Interviewer: What chemical problem does this site pose for a binder?

Designer: The target, an Apea-like HEPN domain-containing protein from Mycobacteriales, presents a largely helical surface where hydrophobic side chains lie beside charged ones. A binder has to cover the former without burying the latter unpartnered. All structures and binding outcomes here are predictions from modelled complexes, not measurements.

Interviewer: The target sequence is: MTTVEVELINIAVAIEYWVGACKKDSGSRPQWTKVKNRGYAELLAMHVGSEFREFVGGDECKWARLFWDRYTALKHDPLVSYDSYEISTLMRSGRILLMCALLNRVAGSKEPTRWICQSTQFYGLGERIQDLMASKPKLFRR

The starting design, an 82-residue minibinder with two helices, is: MKLTKKQRRKKRKAERVLVELNRLEDEVVVNLGNILKNKIDDDDDDDDLEKEFSDLKEALKKELKELMEEIKKEIEELDKKA

Predicted structure:
Amino acid sequence: MTTVEVELINIAVAIEYWVGACKKDSGSRPQWTKVKNRGYAELLAMHVGSEFREFVGGDECKWARLFWDRYTALKHDPLVSYDSYEISTLMRSGRILLMCALLNRVAGSKEPTRWICQSTQFYGLGERIQDLMASKPKLFRR
Amino acid sequence: MKLTKKQRRKKRKAERVLVELNRLEDEVVVNLGNILKNKIDDDDDDDDLEKEFSDLKEALKKELKELMEEIKKEIEELDKKA
């Protein structure tokens, strides 16, 4: 298992932990538990602000399903192999999601999501993930 | 001491969260610095912006430190069951 694959797993586990902690907070529980059949990454991506949705190509739920699919596959079969560019792109965008969530909590607003997702520093990553999401129509076909 | 399979998995997950939170702290410091640098180049009111970002960075470091200490305590409790 590569370093990038290990990082993606660690990020996914951290997302699960963060969402679980937010569900236990009194102010967050009804909103998080009433979104039926949504995964942890999906719930968090919907929560941090619309700028993350745009950052990942306009459909944060599609992004979250791809991210979690790769996490689940890597977790259950350490010999499974995916394109390292795809895994790196998902890993880095997942870390952006966590960064936004933590900074929003500390700032008491969603302004950090805007600062990060619209920063010229991440323009290249944003283009990479948007291209990846556009290249995966069959992942989301019925 | 003998941890159950479920307890070992819980400990491993806690350890993975600590690794990611530590990595995130390092990256936030770098990323906020770069974002601030770009904004100063575009704005004449850089003293107020520097203070806002510095306050945010310190608040994040404190929050992450507290969170990581909680997770370390959970790991210690599992280790004490040995």

In round one, how would the binder mutations E20→Y, E27→D and L60→Y change the interaction?

Designer: They are predicted to weaken it greatly, so the starting design remains our template, the best so far. There, binder E20 and E27 form salt bridges with target R95, while binder L60 rests against target L102, L103 and V106. The variant cannot be placed reliably, and no single mutation can be blamed.

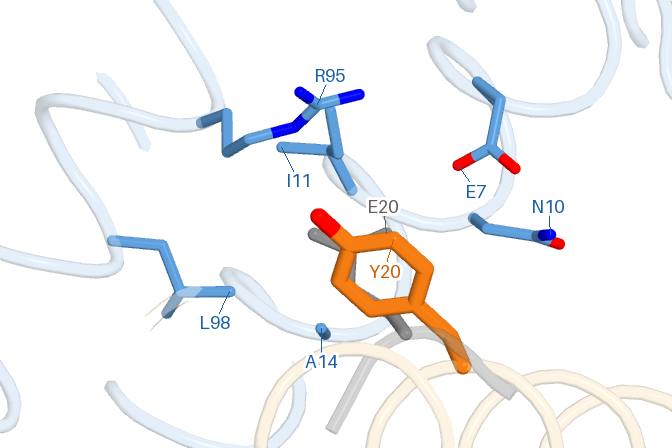
E20→Y near target N10, A14, R95 and L98, with the old side chain gray, the new one orange and target residues blue. Throughout, dashed lines are the polar contacts of just the one model drawn; some don't hold up in repeat predictions, and the text doesn't count them.

Interviewer: Summarise the consequence of K39→S with E69→K in round two.

Designer: Enhanced predicted binding, and both enter the template. Binder K39, in the loop, only grazes target W115, and neither S39 nor position 69 on the second helix keeps a steady contact. Binder N38 even loses its hydrogen bond to target T120, so the contacts don't explain the gain.

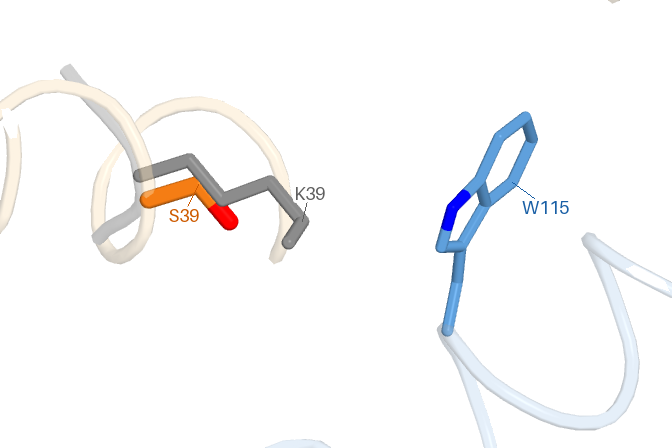
K39→S beside target W115.

Interviewer: Do L21→E and L67→A improve complementarity in round three?

Designer: No, predicted binding worsens sharply, with no dependable placement. In the template, binder L21 brushes target L102, and binder L67 lies against target Y17 and W18. A charge beside a hydrophobic surface could be costly, as could uncovering those aromatic rings.

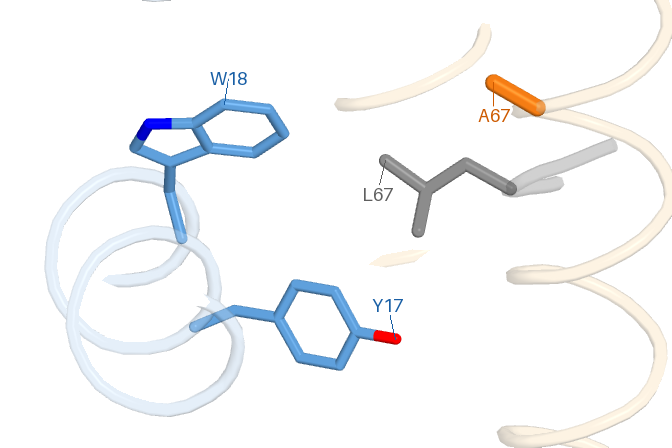
L67→A with target Y17 and W18, the variant laid onto the template's pose.

Interviewer: How would round four's E27→V and I35→Q change the interaction?

Designer: They would weaken it greatly, by prediction. On the binder's first helix, position 27 trades its salt bridge with target R95 for contact with target M99. Binder I35 sits snugly against target I116 and S119, which the more polar glutamine only skims. Either mutation could be responsible.

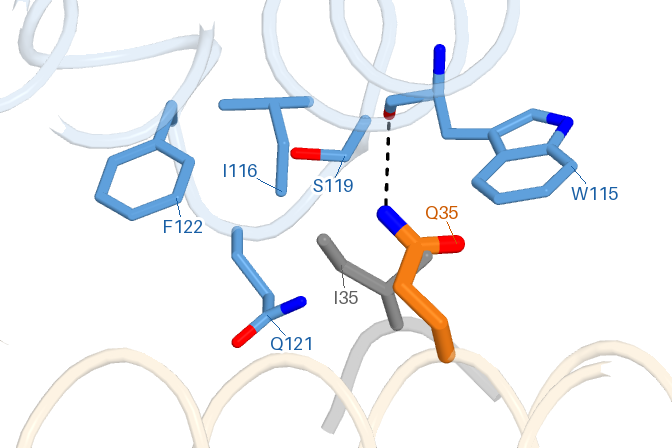
I35→Q among target W115, I116, S119, Q121 and F122.

Interviewer: Sum up K13→F with E27→D in round five.

Designer: Much reduced predicted binding. Binder F13 lies against target V13, E16 and Y17, but cannot replace the lysine's salt bridge to that glutamate. The shorter D27 still pairs with target R95. An unpartnered target E16 may be the cost, though the mutations aren't separated.

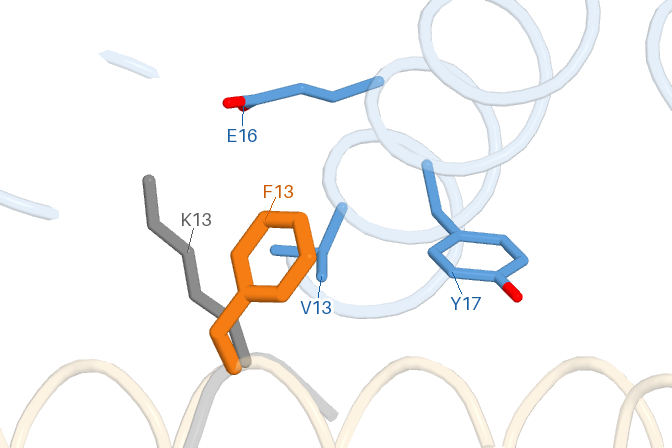
K13→F with target V13, E16 and Y17.

Interviewer: In round six, do E27→Q, I35→V and L49→D improve the fit?

Designer: No, computed binding is far worse. Neutral Q27 gives up the salt bridge to target R95, although binder V35 still reaches target I116 and S119. Position 49 has no steady target contact before or after, but nearby binder F53 loses its contact with target W115.

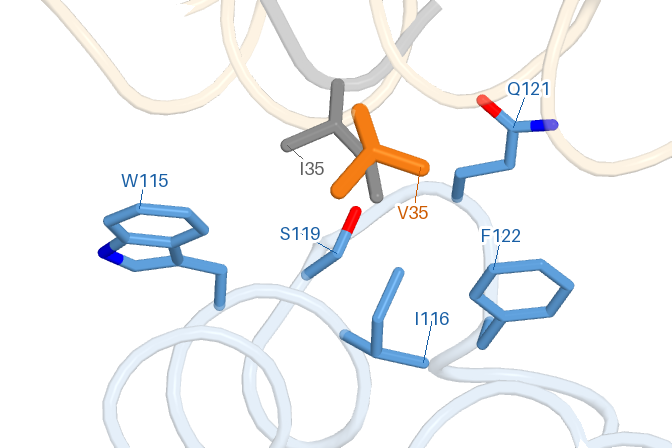
I35→V among target W115, I116, S119, Q121 and F122.

Interviewer: What would L32→F and A59→P do in round seven?

Designer: They are expected to weaken binding. Binder L32 nestles against target L103, which the larger phenylalanine hardly meets, and neighbouring binder V28 and N31 lose packing too. Position 59 still grazes target V106, but proline lacks a backbone NH and may disturb the second helix. New hydrogen bonds from binder I35 and S39 apparently don't compensate.

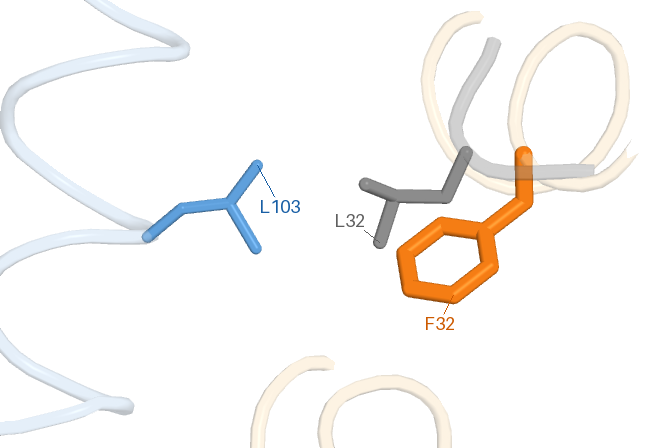
L32→F beside target L103.

Interviewer: Summarise round eight: V28→I, S39→P and M68→K.

Designer: Enhanced predicted binding, and all three join the template. Binder I28 covers target M99 and L103 as valine does, with one more carbon. Positions 39 and 68 make no lasting contact. Binder N34 gains a hydrogen bond to target Q121, binder N31 switches to a backbone hydrogen bond with it, and binder I35 picks up target W115. Fuller packing or a stiffer loop might help, but neither is isolated.

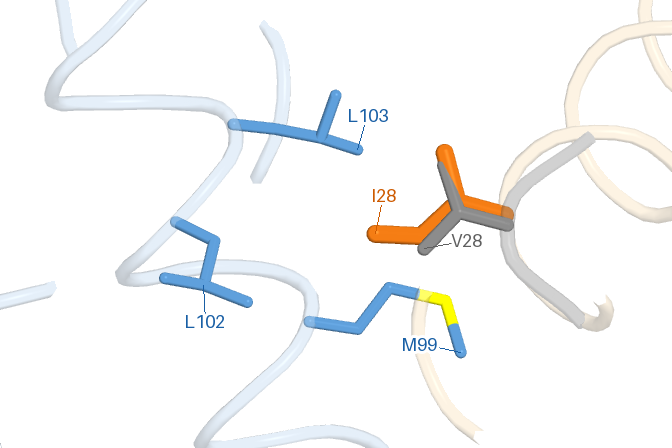
V28→I with target M99, L102 and L103.

Interviewer: Do L24→F and I40→R improve complementarity in round nine?

Designer: No, predicted binding worsens greatly, and no convincing complex emerges. Binder L24 is surrounded by target R95, L98, M99 and L102, where a rigid ring may not fit. Binder I40, in the loop, leans on target W115, a contact that arginine might serve poorly.

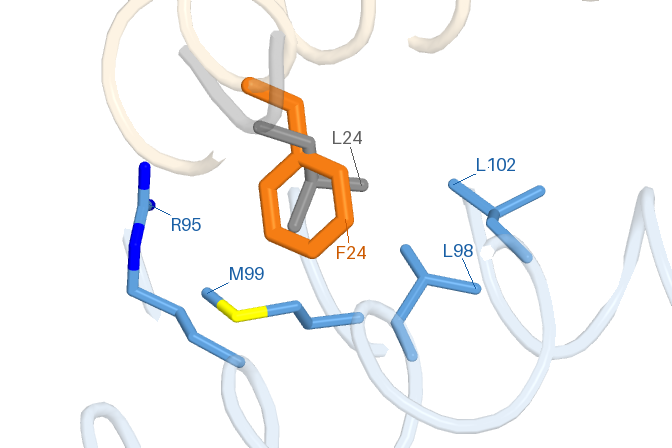
L24→F among target R95, L98, M99 and L102.

Interviewer: How would L24→S and E74→Q change the interaction in round ten?

Designer: They are predicted to strengthen it, and both are carried forward. Serine only brushes the leucine's former partners, and position 74 stays off the interface. Binder E20 gains contact with target L98, and binder I28 with target L102, although binder E27 loses its salt bridge. A smaller residue at 24 may let its neighbours settle closer, but Q74 could also contribute.

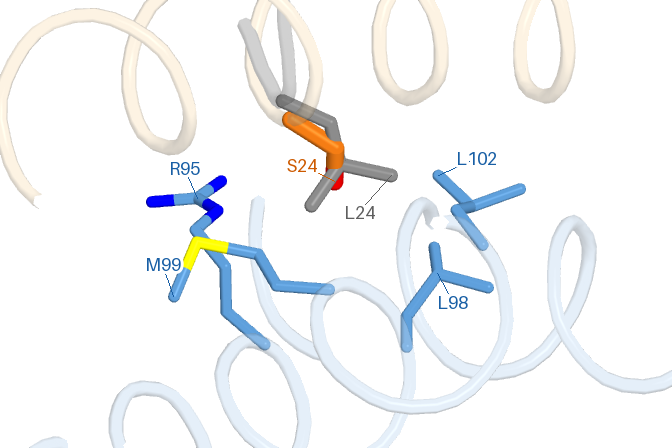
L24→S among target R95, L98, M99 and L102.

Interviewer: What is the consequence of E27→V with N38→V in round eleven?

Designer: Greatly reduced computed binding. Binder V27 packs against target M99, which the glutamate only skims, while loop position 38 loses its light touch on target T120. The second helix gains hydrophobic contacts, but binder I28 and L32 lose some, and binder N31 loses its backbone hydrogen bond to target Q121.

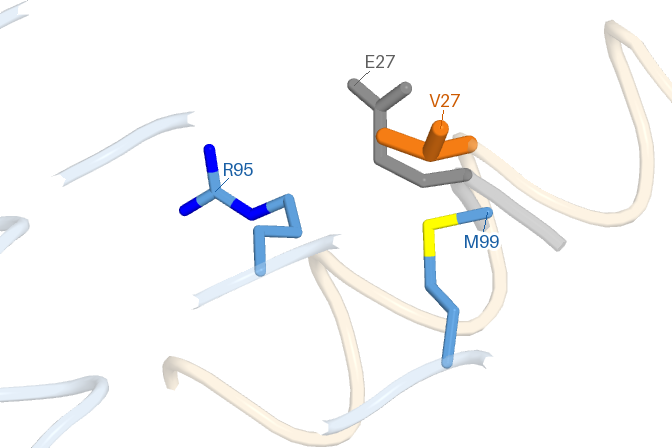
E27→V with target R95 and M99.

Interviewer: Does E27→V with L49→F improve the fit in round twelve?

Designer: No, predicted binding worsens. V27 again meets target M99, and F49 finds no steady partner. The same N31 hydrogen bond goes, as does the salt bridge from binder R23 to target E7. Valine's added contact has now accompanied a loss three times, which suggests it suits this position poorly, though it never appears alone.

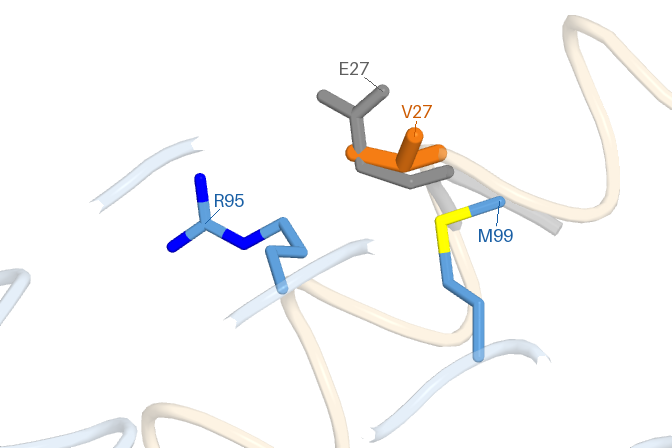
E27→V beside target R95 and M99.

Interviewer: How would round thirteen's R16→K, S24→T and L67→F change the interaction?

Designer: By prediction they likely wouldn't, so the template stays. Binder K16 still lies along target I9, N10 and V13, but lacks arginine's hydrogen bond to N10. Binder T24 fits against target L98, M99 and L102, and binder F67 keeps target Y17 and W18 while adding target A21. Each may be tolerated, or gains and losses may cancel.

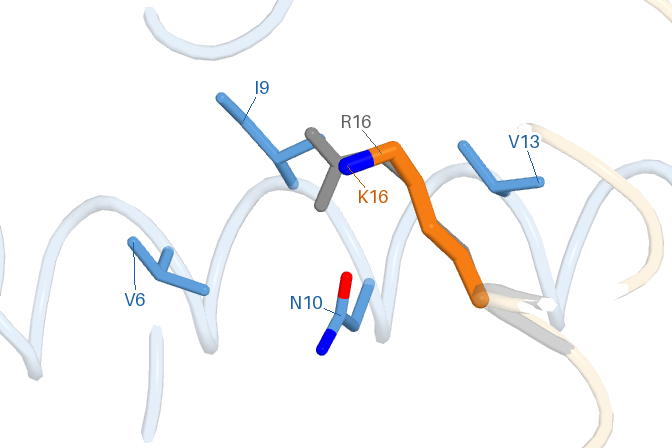
R16→K with target V6, I9, N10 and V13.

Interviewer: Summarise E20→P with E27→Q in round fourteen.

Designer: Sharply reduced predicted binding, without a trustworthy placement. Binder E20 fits among target N10, I11, A14 and L98 while pairing with target R95. Proline removes that charge and may bend the first helix, and Q27 removes another negative charge near the same arginine.

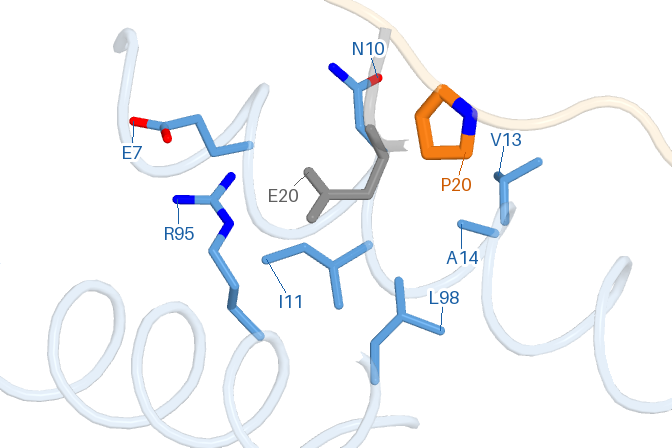
E20→P near target N10, I11, A14, R95 and L98, the variant laid onto the template's pose.

Interviewer: Do R16→E, L49→I and A59→M improve complementarity in round fifteen?

Designer: No, modelled binding is far worse, and the variant's position is uncertain. Binder R16 hydrogen-bonds to target N10, whereas glutamate is shorter and oppositely charged. Binder A59 sits against target V106, where methionine might crowd, and L49 has no steady contact. The cause remains unresolved.

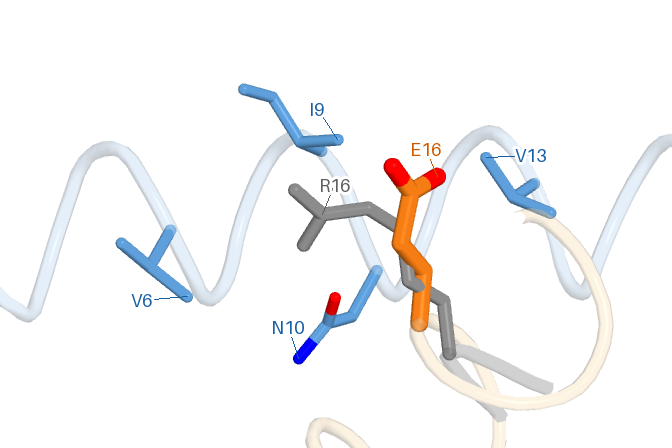
R16→E with target V6, I9, N10 and V13, the variant laid onto the template's pose.

Interviewer: What would V19→A, I28→A and L67→M do in round sixteen?

Designer: They are predicted to weaken binding greatly, leaving no reliable complex. Binder V19 only grazes target N10, but binder I28 covers target M99, L102 and L103, which alanine probably cannot do. Methionine at 67 might also sit differently on target Y17 and W18.

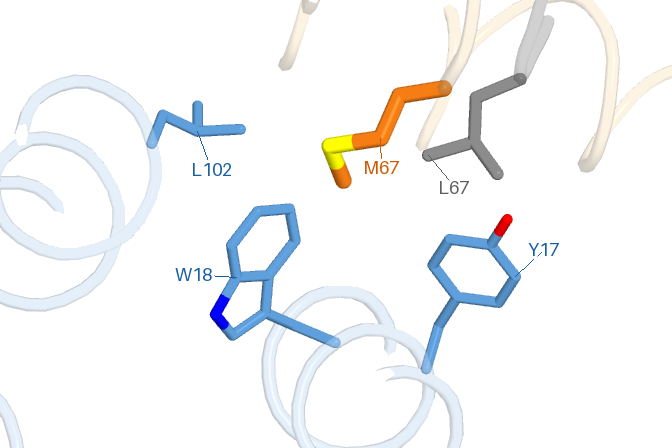
L67→M with target Y17, W18 and L102.

Interviewer: Which design is best overall?

Designer: The template from round ten, carrying L24→S, V28→I, K39→P, M68→K, E69→K and E74→Q. Its predicted binding is far better than the starting design's, and its interface is modelled with confidence.

Its sequence is: MKLTKKQRRKKRKAERVLVELNRSEDEIVVNLGNILKNPIDDDDDDDDLEKEFSDLKEALKKELKELKKEIKKQIEELDKKA

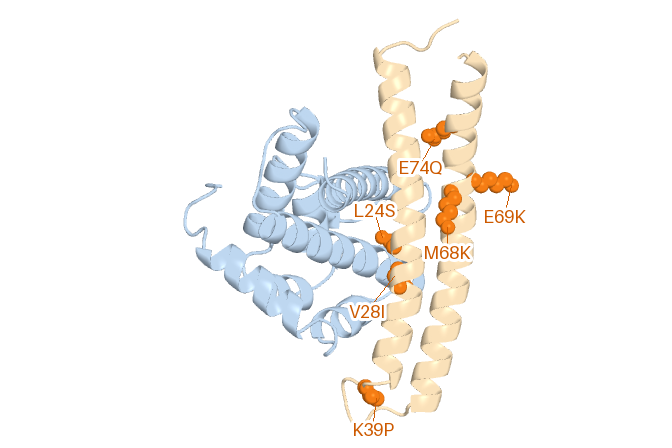
The whole final complex, with the target pale blue, the binder pale orange and side chains that differ from the start as orange spheres.

Interviewer: So what does this target want from a binder?

Designer: The predictions favor hydrophobic side chains along the target's nonpolar surface. Binder I28, L32 and L60 together cover target M99, L102, L103 and V106. Binder I35, I40, F53 and L56 gather around target W115, and binder V17, L67 and I71 meet target Y17.

They also favor matched polar partners. Binder K13, E20, R23 and E63 pair with target E16, R95, E7 and R105 respectively. Binder R16 hydrogen-bonds to target N10, and binder N31 and N34 to target Q121. A small residue appears to suit position 24. Glutamate seems worth keeping at 27, since every variant replacing it fares worse, though its salt bridge is absent from the best design and cannot be the whole reason.

The predictions disfavor variants with aromatic rings at binder positions 13, 20, 24, 32 or 60, alanine at 28 or 67, glutamate at 16 or 21, or proline inside a helix. Because the mutations always come in groups, each of these preferences is an inference.